User: What is the target, and where does the binder sit on it?

Advisor: The target is a bacterial glycogen/starch/alpha-glucan phosphorylase, possibly just one domain of it. The site is a helical surface with a hydrophobic middle, bordered by polar and charged side chains.

User: These are the sequences.

Target: MESIKAHNKRKLARHLKEHQGVEINSNSIFDIQIKRLHEYKRQQMNALYVIHKYLDIKAGNIPARPITIFFGGKAAPAYTIAQDIIHLILCMSEVIANDPAVAPHLQVVMVENYNVTAASFLIP

Starting 68-residue minibinder: PRPNFFDRLARDPDDPDVRESLEALAEDFEEAGIPLDEAVEMIRFAGEAVGNEEAAELFVEFLRRRRQ

Computed backbone of the complex, before any changes:
Amino acid sequence: MESIKAHNKRKLARHLKEHQGVEINSNSIFDIQIKRLHEYKRQQMNALYVIHKYLDIKAGNIPARPITIFFGGKAAPAYTIAQDIIHLILCMSEVIANDPAVAPHLQVVMVENYNVTAASFLIP
Amino acid sequence: PRPNFFDRLARDPDDPDVRESLEALAEDFEEAGIPLDEAVEMIRFAGEAVGNEEAAELFVEFLRRRRQ
């Protein structure tokens, strides 16, 4: 019997495919970082976290289950360092997706149009 | 297309705003407890990801000198 969590994960996967054209593995571990969008220091730590995961996999430390990391793409307009970190995360998402040694185990997704409706998929 | 931090670092490594950002980022590595060798790998990956490996090497040099 499918859990409520597994059902919600498939709904999020469908939403991202339909609205962003992004395919995700709904059976992966979902690591949600969206709730920390307004702390610039937390955003820097989120980028470091992605880099750590990538380097671990390149070193042969393969996670038991694939991991999908979700970030919110909305930053305060005047906050340039946050924009640079978002840009880095997007670039890392592309590098990871194109690396066949890593892509099966790790995916990074920037969730567009962060709002109350989209957050209901990610918070419960 | 707006230049990212690595592009700005490569263009003017002595820019006071760039230097301030380098100091703040170095403090973040220290606060996270990341050893120098690991930080170097992370910076090089970031530079490769954004397409500015030259700027990444400038950042690496900054970190190494800061630790001496």
């Amino acid at each position: 019997m499918e859990s409520i969590k597994a059902h919600n994960k498939r709904k999020l996967a469908r939403h991202l495919k339909e609205h962003q054209g992004v395919e995700i593995n709904s059976n992966s571990i979902f690591d949600i970082q969206i709730k920390r969008l307004h702390e610039y220091k937390r955003q820097q730590m989120n980028a470091l976290y992605v880099i750590h995961k990538y380097l671990d996999i390149k070193a042969g430390n393969i996670p038991a289950r694939p991991i999908t990391i979700f970030f919110g793409g909305k930053a305060a307009p005047a906050y340039t360092i946050a924009q640079d970190i978002i840009h880095l995360i997007l670039c890392m998402s592309e590098v990871i997706a194109n690396d066949p040694a890593v892509a099966p185990h790790l995916q990074v997704v920037m969730v567009e149009n962060y709002n109350v409706t989209a957050a209901s998929f990610l918070i419960p | 297309p707006r230049p990212n931090f690595f592009d700005r670092l490569a263009r003017d490594p002595d820019d006071p705003d760039v230097r301030e950002s380098l100091e703040a980022l170095a403090e973040d590595f220290e606060e996270a407890g990341i050893p120098l060798d690991e930080a170097v790998e992370m910076i090089r990956f970031a530079g490769e990801a954004v397409g500015n490996e030259e700027a990444a090497e400038l950042f690496v040099e900054f970190l190494r000198r800061r630790r001496q």

How are the candidates judged?

Advisor: Each is compared with the parent sequence, the best design up to that point. All structures and binding outcomes come from computed models of the interface, not from measurements.

User: What does Arg8Met do in the binder's first helix?

Advisor: The candidate is predicted to bind worse. Arg8 forms a salt bridge with the target's Asp84, which neutral methionine cannot do. That loss is a plausible cause, though the candidate has no reliable pose to confirm it.

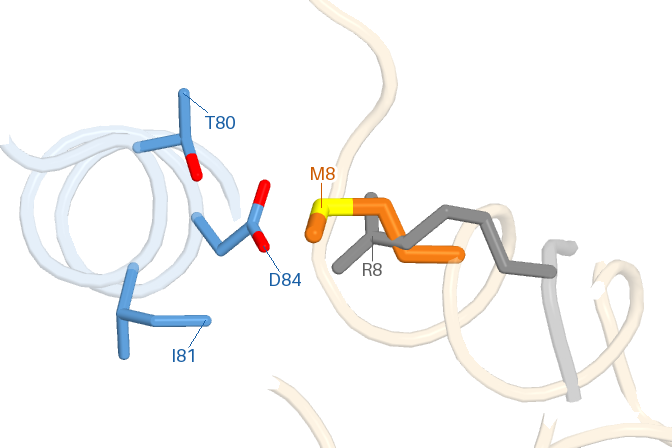
Arg8Met near the target's Thr80, Ile81 and Asp84, with the old side chain gray, the new one orange and target residues blue. Throughout, dashed lines are the polar contacts of just the one model drawn; a bond that most other predictions lack is treated as absent in the text.

User: And Asp28Ser, in the second helix?

Advisor: Predicted binding is about the same. The binder gives up a salt bridge to the target's Lys41, and serine rests against the target's Gln44 instead. The binder's Val50 also loses touch with the target's Leu88. The charge at position 28 seems dispensable, and the parent sequence stays.

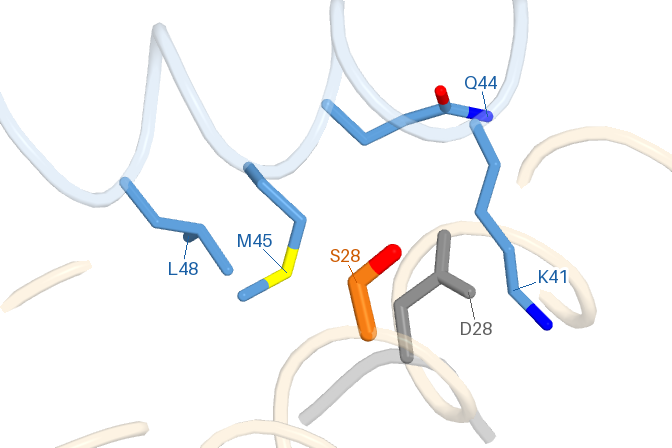
Asp28Ser with the target's Lys41, Gln44, Met45 and Leu48.

User: What about Arg2Tyr, in the opening loop?

Advisor: This one is predicted to bind worse. Arg2 hydrogen-bonds to the target's Gln83 and pairs with its Asp84. Tyrosine has no positive charge to offer the aspartate, which may explain the result, but the model cannot place this candidate with confidence.

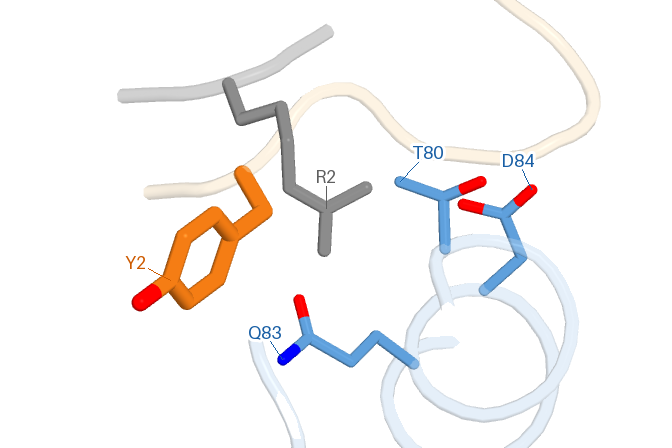
Arg2Tyr beside the target's Thr80, Gln83 and Asp84.

User: How does Glu31Tyr fare, in the second helix?

Advisor: The prediction hardly moves. Glu31 makes a salt bridge with the target's Lys41, whereas tyrosine only grazes the target's Met45. Exposed salt bridges often contribute little because water competes for both charges, and that may apply here.

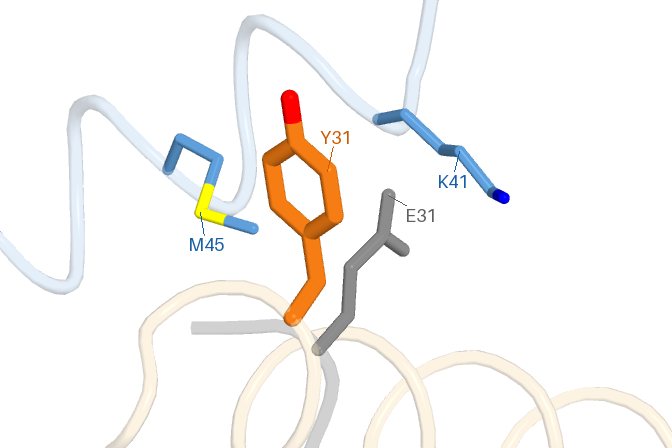
Glu31Tyr with the target's Lys41 and Met45.

User: What happens with Met42Ser, in the third helix?

Advisor: Worse binding is predicted. Met42 lies against the target's Ile51 and His52, and a short, polar serine probably cannot cover that surface. Where the candidate would sit is uncertain.

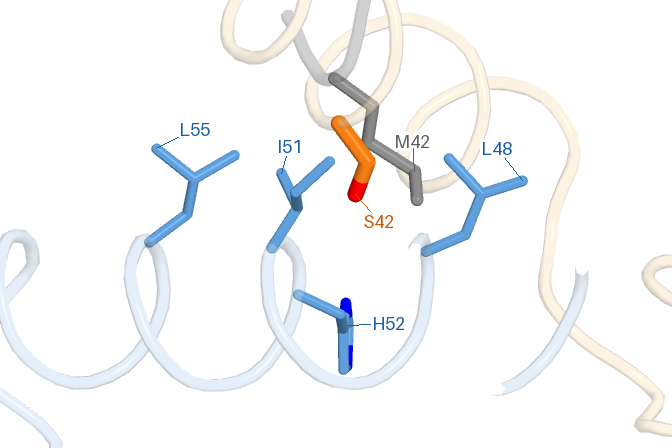
Met42Ser facing the target's Leu48, Ile51, His52 and Leu55.

User: And Met42Leu at the same position?

Advisor: It too is predicted to bind worse, again without a dependable pose. Leucine is hydrophobic, but it is branched and shorter than methionine. Together, the two swaps suggest that reaching the target's Ile51 and His52 takes a long, flexible side chain.

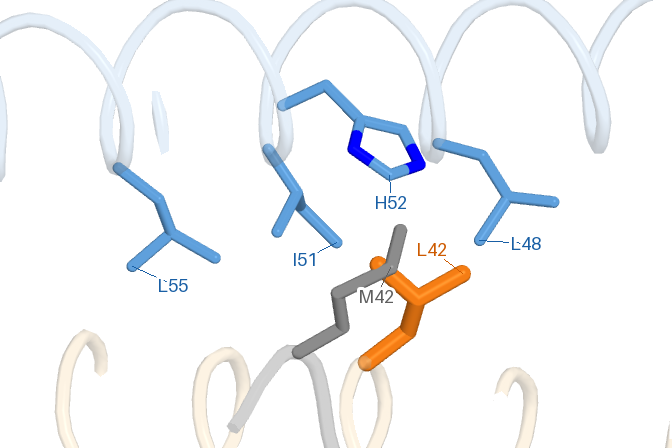
Met42Leu facing the target's Leu48, Ile51, His52 and Leu55.

User: What does Phe45His do, further along that helix?

Advisor: The swap leaves the design predicted to bind worse. Phe45 nestles among the target's Ile51, Tyr54, Met92 and Val95. Histidine keeps a ring, but a smaller, more polar one that likely suits this greasy patch poorly. Its own contacts cannot be modelled reliably.

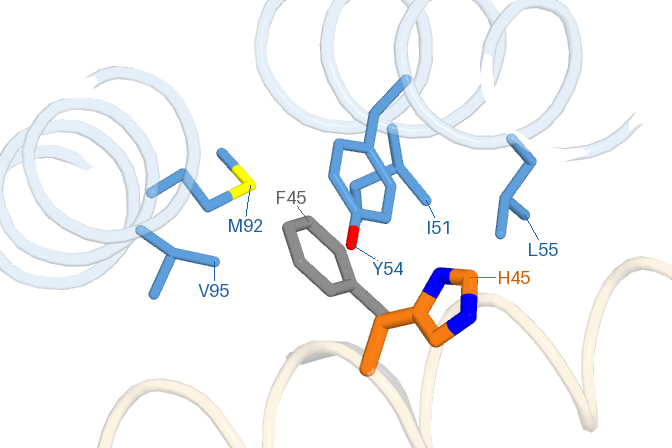
Phe45His, laid onto the parent sequence's pose, with the target's Ile51, Tyr54, Leu55, Met92 and Val95.

User: What about Glu31Asp?

Advisor: No real change in binding is predicted. Aspartate is one carbon shorter than glutamate but keeps the salt bridge to the target's Lys41. The parent sequence is still the starting design.

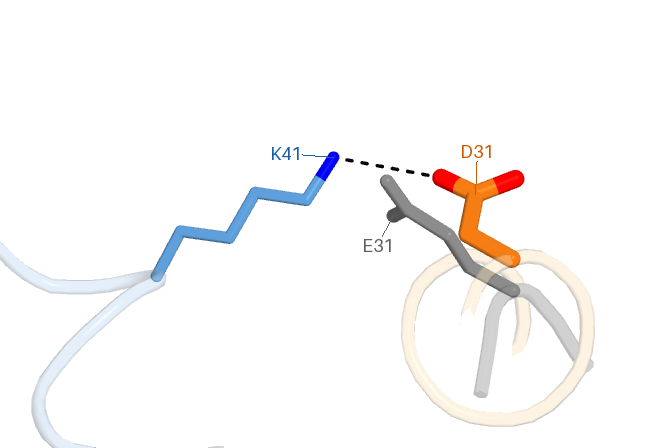
Glu31Asp beside the target's Lys41.

User: How does Glu41Pro turn out, in the binder's third helix?

Advisor: The candidate is predicted to bind better and becomes the parent sequence. Glutamate and proline both only brush the target's Leu55, and the binder's Glu38 loses a hydrogen bond to the target's His52, so the contacts do not explain the gain. Proline often disrupts helices, and it might subtly reposition this one, but that is conjecture.

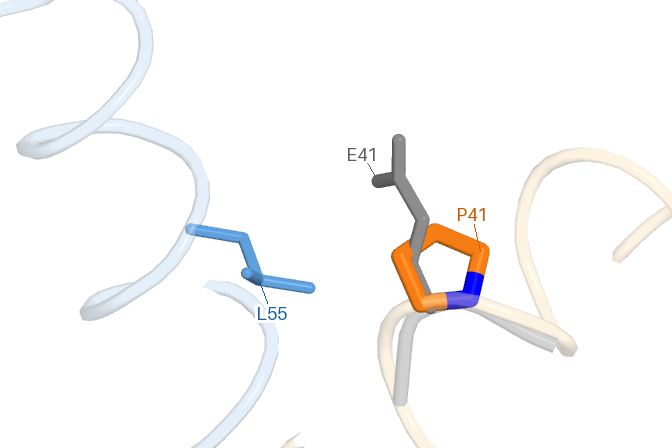
The binder's Glu41Pro near the target's Leu55.

User: With Pro41 in place, what does Asp28Tyr do?

Advisor: It is predicted to bind worse. In this parent sequence, Asp28 only skims the target's Lys41, Gln44 and Met45. Tyrosine packs against the target's Met45 and Leu48, but the binder's Phe5 loses a backbone hydrogen bond to the target's Asp84. The bulky ring may nudge the binder out of position.

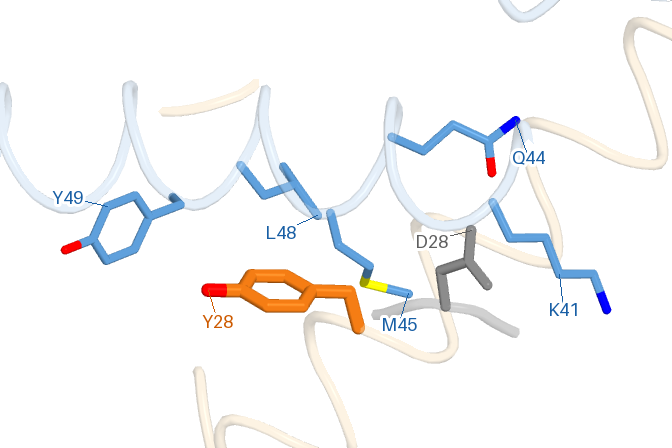
Asp28Tyr with the target's Lys41, Gln44, Met45, Leu48 and Tyr49.

User: And Glu31Arg?

Advisor: Binding is predicted to stay roughly level. The salt bridge with the target's Lys41 gives way to two positive charges close together. Since tyrosine and aspartate are also tolerated, the binder's position 31 appears to matter little. Glu31 stays.

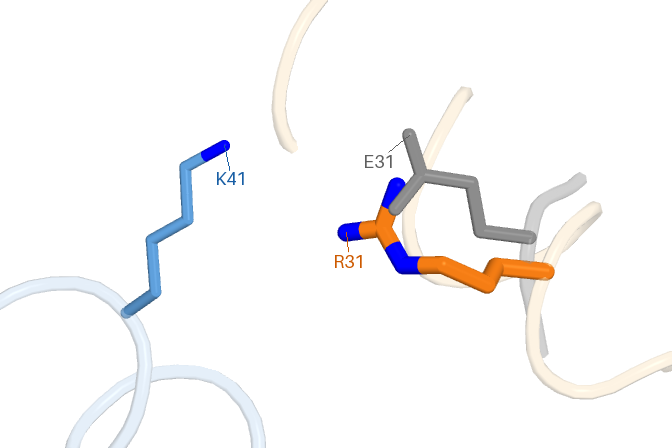
Glu31Arg beside the target's Lys41.

User: What comes of Asp28Thr?

Advisor: Better binding is predicted, and the swap is carried forward. Where aspartate makes only glancing contact, threonine hydrogen-bonds to the target's Lys41 and Gln44 and packs against its Gln44 and Met45. The binder's Val50 also gains contact with the target's His87. Threonine probably fits by pairing a hydroxyl with a methyl group that serine lacks, without tyrosine's bulk, although serine is tested in an earlier parent sequence.

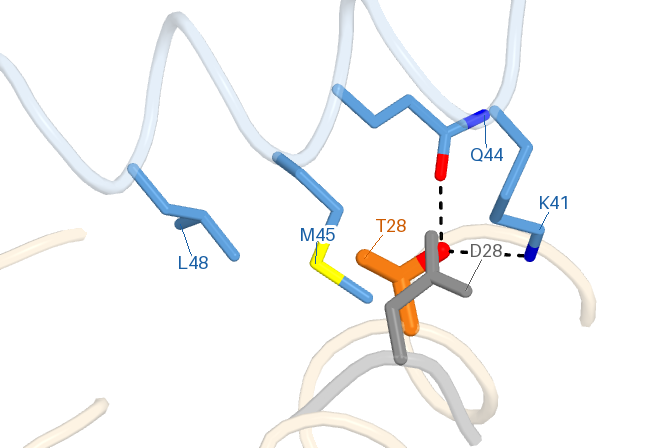
Asp28Thr with the target's Lys41, Gln44, Met45 and Leu48.

User: How does Ala49Leu do, in the third helix?

Advisor: This candidate is predicted to bind far worse. Ala49 sits against the target's Cys91 and Met92, and leucine extends that contact to Leu88 and Val95. However, the binder's Asn4 and Val50 both lose the target's His87, and its Phe45 loses Val95. Leucine seems to act as a wedge where the helices need to lie close.

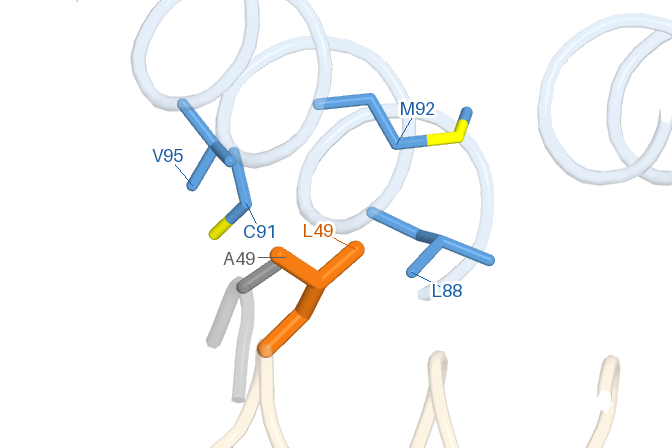
Ala49Leu against the target's Leu88, Cys91, Met92 and Val95.

User: What about Ala46Leu, one helical turn earlier?

Advisor: The design is predicted to bind worse with it. Ala46 touches the target's Leu88, while leucine also reaches Ile51 and Met92, and the binder's Arg2 picks up the target's Thr80. In exchange, the binder's Met42, Ala49 and Val50 lose the target's His52, Met92 and His87, respectively. The extra volume likely displaces neighbors that already fit.

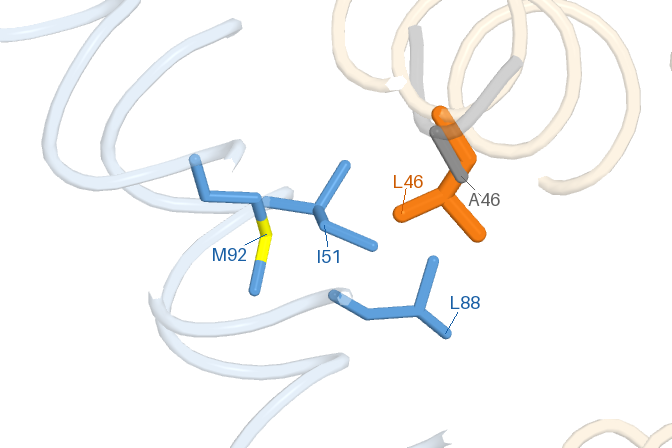
Ala46Leu against the target's Ile51, Leu88 and Met92.

User: And Leu25Trp, in the second helix?

Advisor: That candidate is predicted to bind better, so it takes over as the parent sequence. Leu25 contacts the target's Gln44 and Ile81. Tryptophan keeps Gln44 and trades Ile81 for Leu48 and Leu88, spanning two target helices. The binder's Met42 gains the target's Leu55, while its Arg2 loses the hydrogen bond to Gln83. There appears to be room here for a broad ring to cover hydrophobic surface.

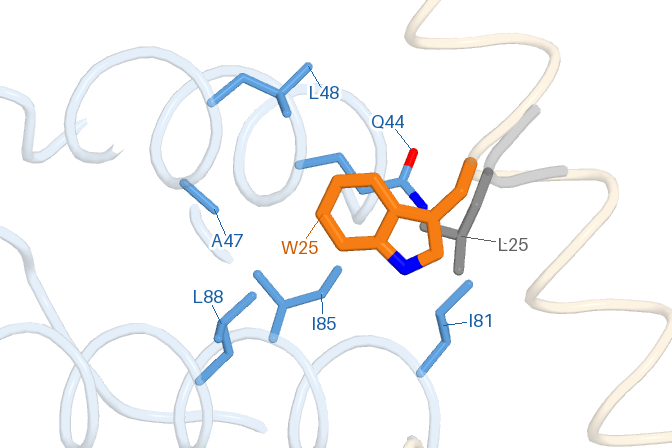
Leu25Trp with the target's Gln44, Ala47, Leu48, Ile81, Ile85 and Leu88.

User: What does Val50Ile do, in the third helix?

Advisor: Predicted binding is essentially unchanged. Val50 touches the target's His87, Leu88 and Cys91, and isoleucine keeps Leu88 and Cys91 but not His87. The added carbon brings no apparent benefit, so valine stays.

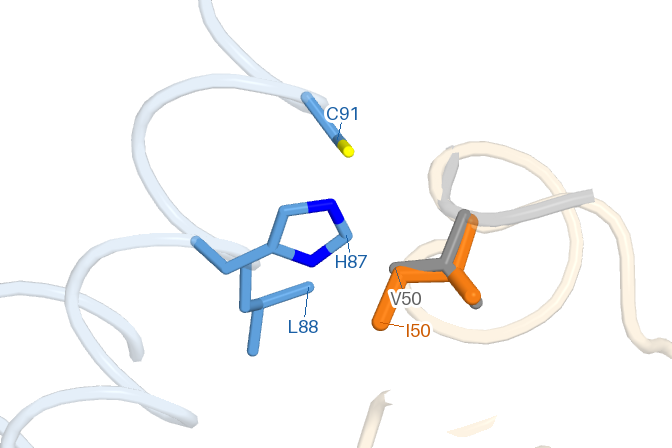
Val50Ile with the target's His87, Leu88 and Cys91.

User: Which design is best overall?

Advisor: The one carrying Glu41Pro, Asp28Thr and Leu25Trp. It is predicted to bind far better than the starting design, and its interface is modelled with confidence.

Final sequence: PRPNFFDRLARDPDDPDVRESLEAWAETFEEAGIPLDEAVPMIRFAGEAVGNEEAAELFVEFLRRRRQ

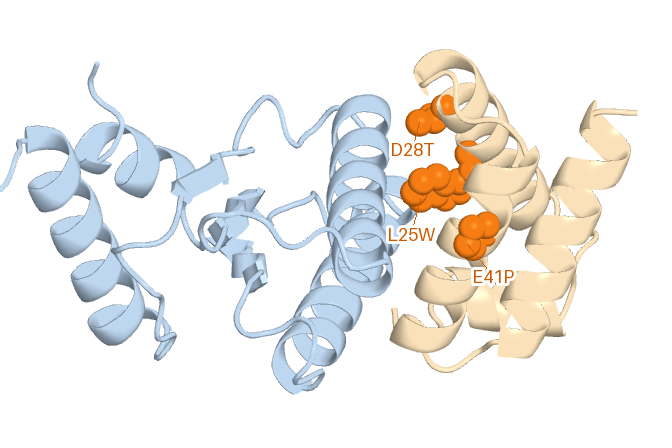
The whole final complex, with the target pale blue, the binder pale orange and the side chains that differ from the start as orange spheres.

User: So what does this target want from a binder?

Advisor: The predictions favor a hydrophobic core with carefully matched side-chain sizes. The binder's Trp25 supplies a large ring against the target's Leu48 and Leu88. Its Met42 offers a long, flexible chain to Leu48, Ile51 and Leu55, and its Phe45 a nonpolar ring to Ile51, Tyr54, Met92 and Val95. Binder positions 46 and 49 favor alanine, facing the target's Leu88, Cys91 and Met92, while position 50 accepts valine or isoleucine.

At the edges, the predictions favor the binder's Arg8 paired with the target's Asp84, and a compact Thr28 that hydrogen-bonds to the target's Gln44 and packs against its Met45. They also favor proline at binder position 41, for unclear reasons, and keeping Arg2, although its role is seen only in earlier models. Position 31 tolerates varied chemistry.

The swaps to avoid, by these predictions, are those that remove the binder's Arg2 or Arg8, shorten Met42, make Phe45 more polar, or put bulk at positions 28, 46 and especially 49.